Researcher: The target is a rhodanese-like domain-containing protein from Jeotgalicoccus: MDININEINTVLGKDGKVVIDVRETEELKETGFIPGAVHYPLSTFNLDELTLDKSKEYYLVCKSGGRSKRVQDHMLLHGYNANNIEGGMSEYHGVRSYF

The starting antibody Fv, numbered sequentially along each chain, is: VH: QVQLQQPGAELVKPGASVKLSCKASGYTFIFFSIHWVKQRPGRGLEWIGRIDPGKDTTAYNEKFKSKATLTVDKPSSTAYMALSSLTSADSAVYYCARAEPDDLKRFDYWGQGTTLTVSS VL: QAVVTQESALTTSPGETVTLTCRSSTGAVTTSNYANWVQEKPDHLFTGLIGGTSSRAPGVPARFSGSLIGDKAALTITGGQTEDEAIYFCALRYSGVWVFGGGTKLTVL

In silico complex, binder last:
Amino acid sequence: MDININEINTVLGKDGKVVIDVRETEELKETGFIPGAVHYPLSTFNLDELTLDKSKEYYLVCKSGGRSKRVQDHMLLHGYNANNIEGGMSEYHGVRSYF
Amino acid sequence: QVQLQQPGAELVKPGASVKLSCKASGYTFIFFSIHWVKQRPGRGLEWIGRIDPGKDTTAYNEKFKSKATLTVDKPSSTAYMALSSLTSADSAVYYCARAEPDDLKRFDYWGQGTTLTVSS
Amino acid sequence: QAVVTQESALTTSPGETVTLTCRSSTGAVTTSNYANWVQEKPDHLFTGLIGGTSSRAPGVPARFSGSLIGDKAALTITGGQTEDEAIYFCALRYSGVWVFGGGTKLTVL
Repeated sequence: MDININEINTVLGKDGKVVIDVRETEELKETGFIPGAVHYPLSTFNLDELTLDKSKEYYLVCKSGGRSKRVQDHMLLHGYNANNIEGGMSEYHGVRSYF
Repeated sequence: QVQLQQPGAELVKPGASVKLSCKASGYTFIFFSIHWVKQRPGRGLEWIGRIDPGKDTTAYNEKFKSKATLTVDKPSSTAYMALSSLTSADSAVYYCARAEPDDLKRFDYWGQGTTLTVSS
Repeated sequence: QAVVTQESALTTSPGETVTLTCRSSTGAVTTSNYANWVQEKPDHLFTGLIGGTSSRAPGVPARFSGSLIGDKAALTITGGQTEDEAIYFCALRYSGVWVFGGGTKLTVL
């Protein structure tokens, strides 16, 4: 089930719910990032190495939703509860952290 | 570490076909596209096409549509380019390159290239 | 098909700033062309540097930057080093098709 990026506070920091930013590190440095999101860049994203908890709900974010959709599809095939955040950081109006 | 492994050389006769390989490792294969590029001395680089293993799509430079066929084998993380009806004009170095397929469209890692020689 | 034009050769010295340009026969280069810069070193060693106009690939030194300057894409090397001697290709995307420039041979003396 996809949600809009400006609804992220309904899941961010909630028990059993994890927001993952799959953008590359350079993008986070340039634009900032959502505080409380976990950063797993697409370039090194590997489910076998991450050993993510399958009991949790994952909410995937990138710039515009394309990359995060790829990660969602992959995670769903491997038995994860994965949700794509539509709109991505390009439409995000909330609080940002910077490096 | 991301690697794209290509055979160093292939020697084939005119009129034959060849299937060039590009073995990817160190990343999730279906998250990136694989592009194929031809290099001949004095003619620079020519983009042949790309394959997106995540979306199961291809795109080709019109010049190469009747020459090249791009495929993947997802379980082995390997991309292939088949070249048909080979002539001396097909003698070149052929590279595979990885690119982010959506927002950046950035080439990053390249194979070492396969030198294809078409000779009687 | 579009033609992408680069300087054939440029010379710089260590510590100097040099800018390589990339021109499109179809008009001004925009962010919709996703300008890419690729470095070729001896023995066919290719490395992607910049894509999406300005985004550095992983591990690329900060002295490399990409931008649009006037109607062209540009690669700027700030404080060039001897190991930057290489051939630099730009590539522009037109409706899903990539066109490479002829490459710029950068000499660092």

Modeller: All structures and effects on binding here are computed predictions, not measurements.

Researcher: What happens with heavy P101Y and D102S together, in CDR-H3?

Modeller: That design is expected to be a much weaker binder. In the starting design, heavy P101 rests against target R70, while heavy D102 forms a salt bridge with it and lies against target G66 and R67. The mutant has no reliable pose. Losing the charge or the proline's rigidity could be responsible.

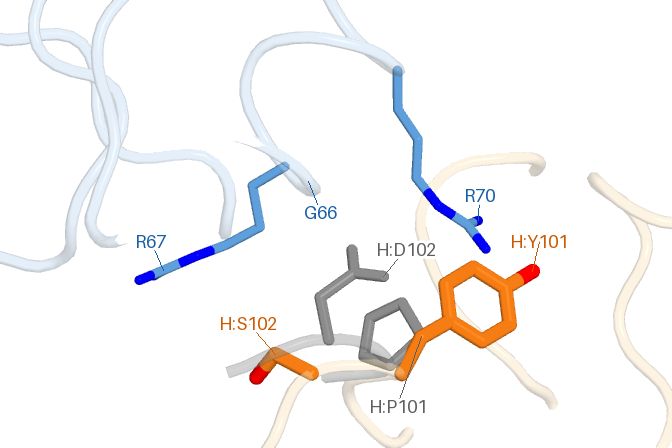
Heavy P101Y and D102S beside target G66, R67 and R70, with old side chains gray, new ones orange and target residues blue. Only one of the repeated predictions is pictured each time, with dashes for its possible hydrogen bonds; the text follows the consensus of the predictions, so the two can differ.

Researcher: And heavy D103Y with L104I, further along that loop?

Modeller: A much weaker binder is predicted. Heavy D103 makes a salt bridge with target R67 and a hydrogen bond to target S64. Tyrosine lies against target E27, K63 and R67 but makes neither bond. Isoleucine loses the leucine's contact with target E27, and heavy E100 also parts from target R67. The lost charge pairing probably matters, though the mutations can't be separated.

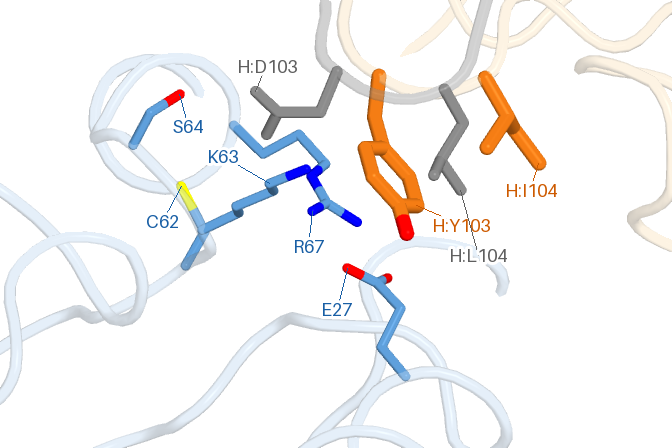
Heavy D103Y and L104I near target E27, K63, S64 and R67.

Researcher: What about heavy F32Y, in CDR-H1?

Modeller: It is expected to be a stronger binder and becomes the baseline. Phenylalanine sits against target L42 and S43, in a loop. Tyrosine keeps the L42 contact and adds a hydrogen bond to the S43 backbone, so the likely benefit is a polar group added without giving up the ring.

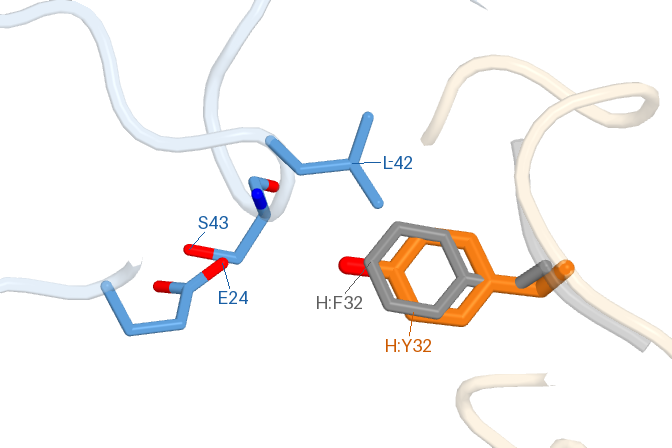
Heavy F32Y near target E24, L42 and S43.

Researcher: Suppose that position becomes aspartate, heavy Y32D.

Modeller: Then we expect a much weaker binder. Both the packing on target L42 and the bond to target S43 disappear. Aspartate is probably too short, and its charge is a poor match for leucine. The baseline keeps tyrosine.

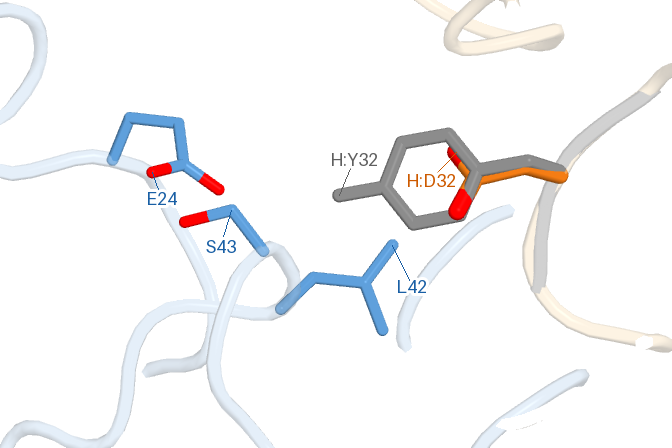
Heavy Y32D near target E24, L42 and S43.

Researcher: How does heavy D103S do alone?

Modeller: It is predicted to be a much weaker binder, with no dependable pose. Serine can hydrogen-bond, but it cannot replace the salt bridge to target R67. This suggests that the site, flanked by target K63 and R67, needs a negative charge.

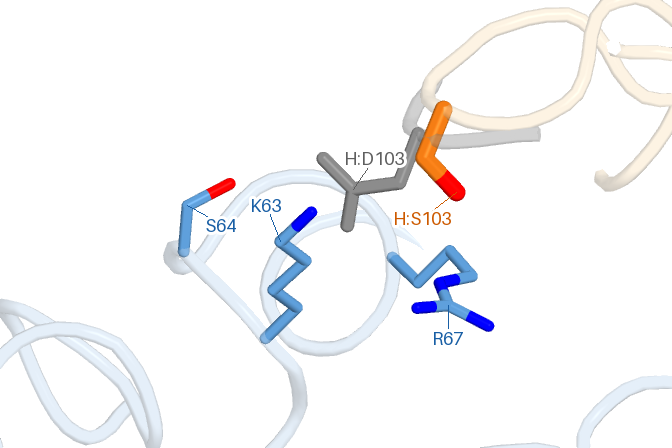
Heavy D103S near target K63, S64 and R67.

Researcher: What does heavy D52Y do in CDR-H2?

Modeller: It gives an expected weaker binder. Heavy D52 forms a salt bridge with target R70, whereas tyrosine only leans on it. The pose shifts, and heavy D102 loses its own bridge to that arginine. New hydrogen bonds from heavy T28 to target S43 and from the heavy F31 backbone to target R70 apparently don't compensate.

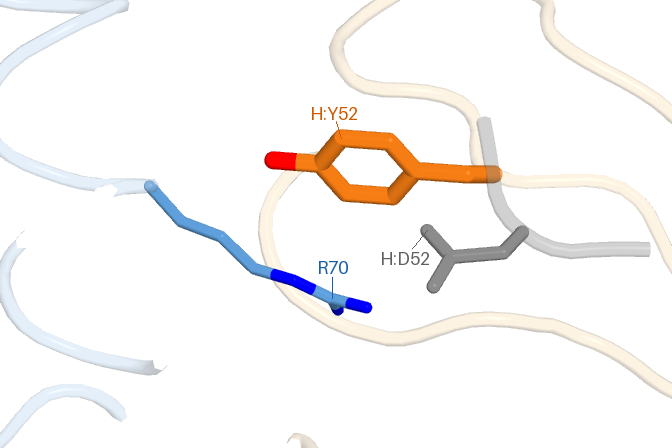
Heavy D52Y beside target R70.

Researcher: And heavy D52Q?

Modeller: The prediction is a much weaker binder, without a trustworthy pose. Glutamine is polar but neutral, so it too gives up the salt bridge to target R70. Tyrosine may fare less badly because its ring can lie against the arginine.

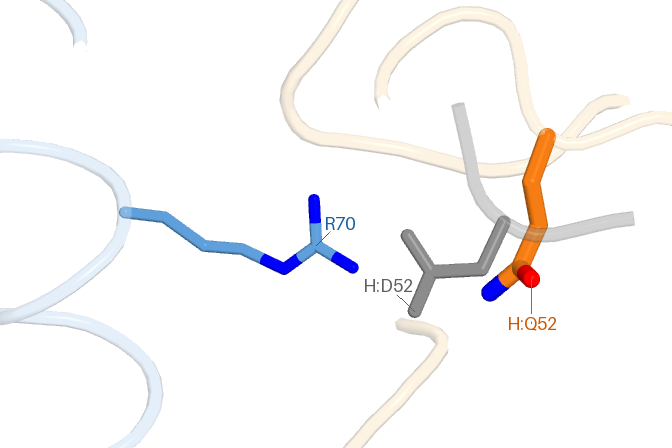
Heavy D52Q beside target R70.

Researcher: What if heavy D52L is combined with heavy D103P?

Modeller: This design is expected to be a much weaker binder, and its placement is uncertain. It removes acidic partners of both target R70 and R67, and proline also constrains the CDR-H3 backbone. That fits the single mutations at these positions, though each one's share is unknown.

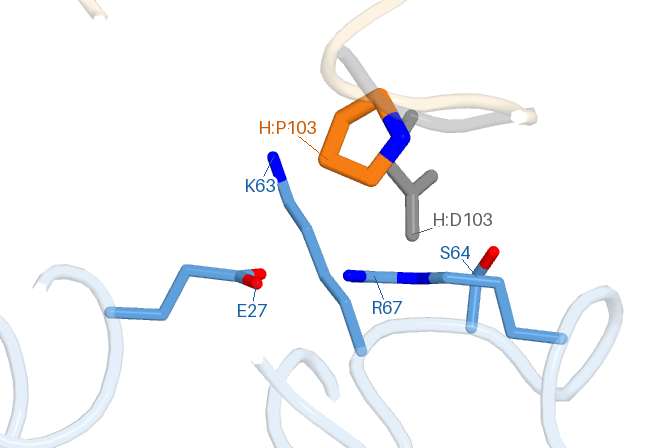
Heavy D103P, laid onto the baseline's pose, near target E27, K63, S64 and R67.

Researcher: How about heavy T28V with D52R?

Modeller: We predict a much weaker binder, with no settled pose. In CDR-H1, heavy T28 touches target H74 and hydrogen-bonds to the target F45 backbone, and valine lacks the hydroxyl for that. Arginine at heavy 52 would face target R70 with a like charge. Either could hurt.

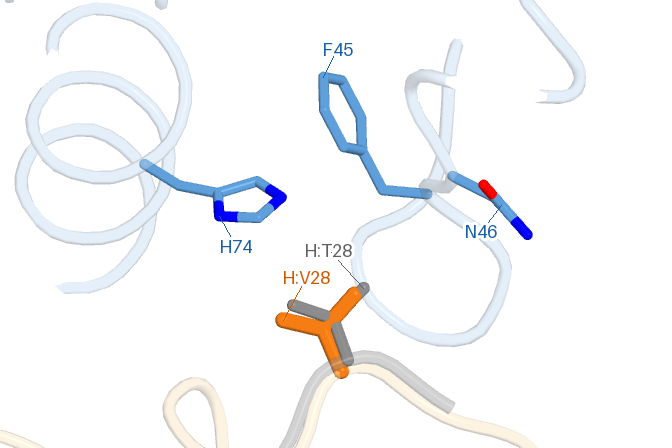
Heavy T28V near target F45, N46 and H74.

Researcher: What does heavy F31L change?

Modeller: It is expected to be a weaker binder. Heavy F31 nestles among target L42 and F45 from the loop and R70, V71 and H74 from a helix. Leucine keeps these contacts except H74, so this largely hydrophobic pocket seems better filled by the larger ring.

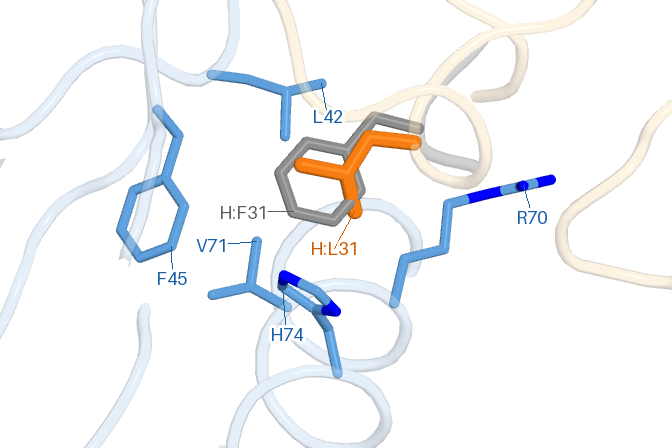
Heavy F31L among target L42, F45, R70, V71 and H74.

Researcher: And heavy K55H together with D103F?

Modeller: A much weaker binder is expected, and no pose is convincing. Heavy K55, in CDR-H2, sits against target R70, so histidine might ease the repulsion between them. But phenylalanine removes heavy D103's bonds to target S64 and R67, which could hide any benefit.

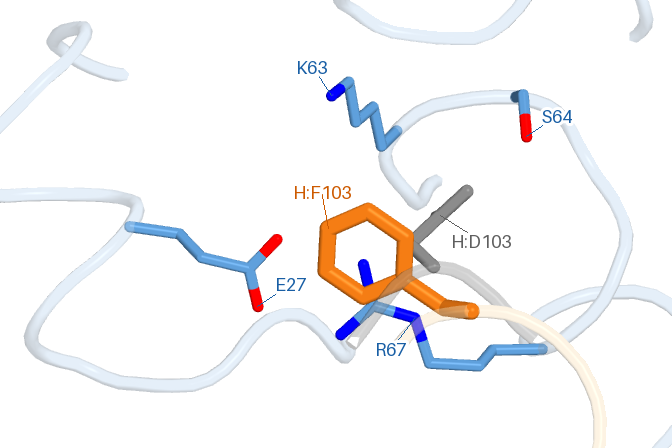
Heavy D103F near target E27, K63, S64 and R67.

Researcher: What about heavy G54W with light A57V?

Modeller: The pair is expected to make a stronger binder and becomes the baseline. In CDR-H2, glycine only grazes target R70. Tryptophan spreads over target K69, R70 and D73 on the helix and hydrogen-bonds to D73. Heavy K55 no longer sits close to target R70, and the heavy I30 backbone gains a bond to that arginine, while heavy T28 loses its bond to target F45. Light 57, in CDR-L2, has no lasting target contact either way, so tryptophan is the likelier cause, though it isn't isolated.

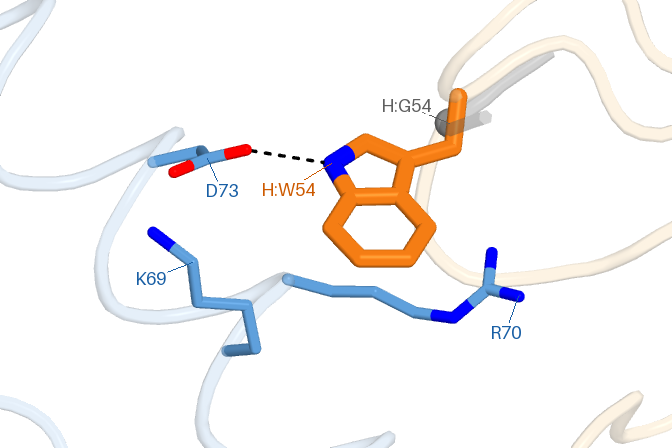
Heavy G54W beside target K69, R70 and D73.

Researcher: How do heavy E100L and P101L fare in CDR-H3?

Modeller: Together they yield a predicted much weaker binder. Heavy E100 packs against target R67 and forms a salt bridge with it, and heavy P101 rests on target R70. The leucines merely brush the target. Lost charge, altered loop shape or both may explain it.

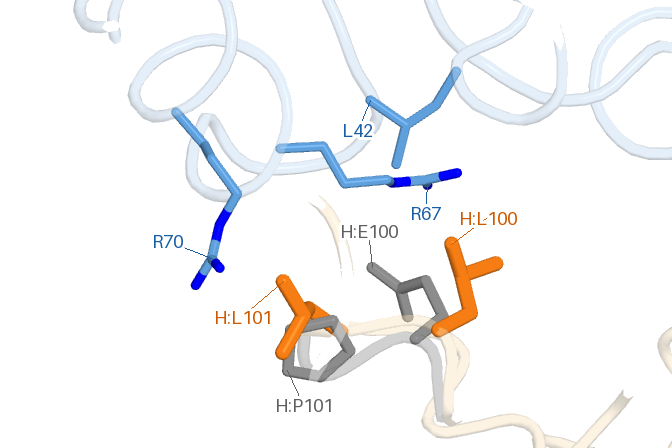
Heavy E100L and P101L near target L42, R67 and R70.

Researcher: And heavy F31L with Y32N?

Modeller: This is expected to be a much weaker binder. Leucine again misses target H74, and asparagine loses the tyrosine's contact with target L42. New links from heavy R98 to target S43 and from heavy L104 and R106 to target E24 don't appear to make up for the missing rings.

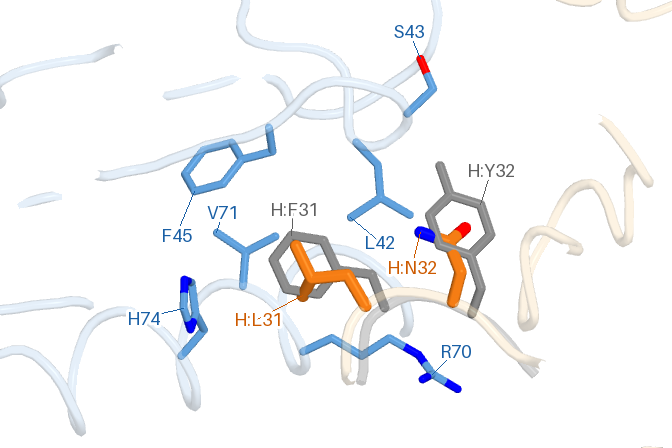
Heavy F31L and Y32N near target L42, S43, F45, R70, V71 and H74.

Researcher: What happens with heavy W54A and A99G?

Modeller: We expect a weaker binder. Alanine still touches target R70 but loses target K69 and D73, and heavy K55 is again close to R70's like charge. That supports a role for tryptophan, although glycine at heavy 99, which makes no stable target contact, could also loosen CDR-H3.

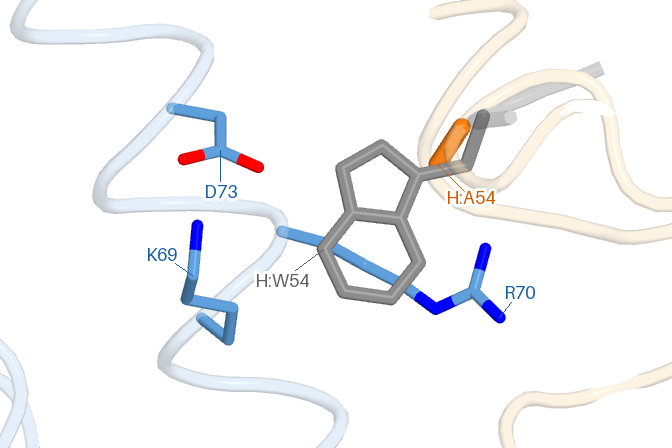
Heavy W54A beside target K69, R70 and D73.

Researcher: And heavy I30T with R106Y?

Modeller: The design is expected to be a stronger binder and becomes the baseline. Heavy 30, in CDR-H1, keeps its backbone hydrogen bond to target R70, and heavy 106, in CDR-H3, only skims target E24 before and after. Heavy E100 loses its salt bridge to target R67, and heavy K55 is back near target R70. These contacts don't explain the gain.

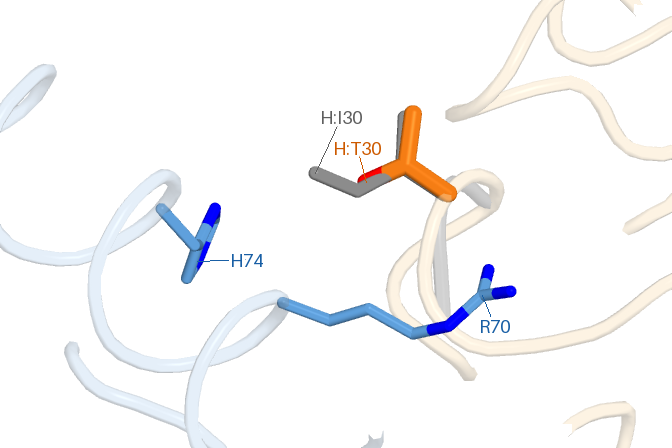
Heavy I30T near target R70 and H74.

Researcher: Which design is best overall?

Modeller: This latest one, with heavy I30T, F32Y, G54W and R106Y plus light A57V. It has a confidently modelled interface and is expected to be a much stronger binder than the starting design.

Its sequence is: VH: QVQLQQPGAELVKPGASVKLSCKASGYTFTFYSIHWVKQRPGRGLEWIGRIDPWKDTTAYNEKFKSKATLTVDKPSSTAYMALSSLTSADSAVYYCARAEPDDLKYFDYWGQGTTLTVSS VL: QAVVTQESALTTSPGETVTLTCRSSTGAVTTSNYANWVQEKPDHLFTGLIGGTSSRVPGVPARFSGSLIGDKAALTITGGQTEDEAIYFCALRYSGVWVFGGGTKLTVL

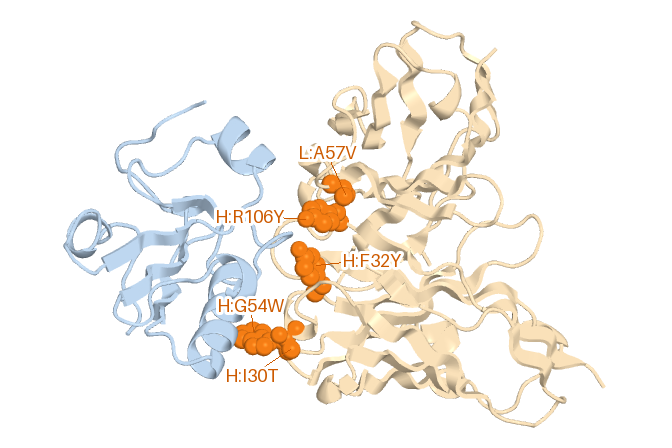
The final complex, with the target pale blue, the binder pale orange and side chains that differ from the start as orange spheres.

Researcher: So what does this target want from a binder?

Modeller: The predictions favor acidic side chains facing its arginines. Heavy D103 pairs with target R67 and heavy D52 with target R70, and single mutations support both. Heavy D102 also pairs with target R70, but it, E100 and P101 are only changed in combination, so the case for keeping each is less direct. At the edge, light R56 pairs with target E26, a contact no mutation probes directly.

They also favor aromatic rings: phenylalanine at heavy 31 in the pocket around target L42, F45 and V71, and tyrosine at heavy 32 against target L42, although its bond to target S43 doesn't persist in the final design. Tryptophan at heavy 54 probably helps by covering the helix at target K69, R70 and D73.

The changes to avoid, by these predictions, are removing the negative charge at heavy 52 or 103, shrinking those rings, and replacing the residues from heavy 100 to 103 with hydrophobic ones.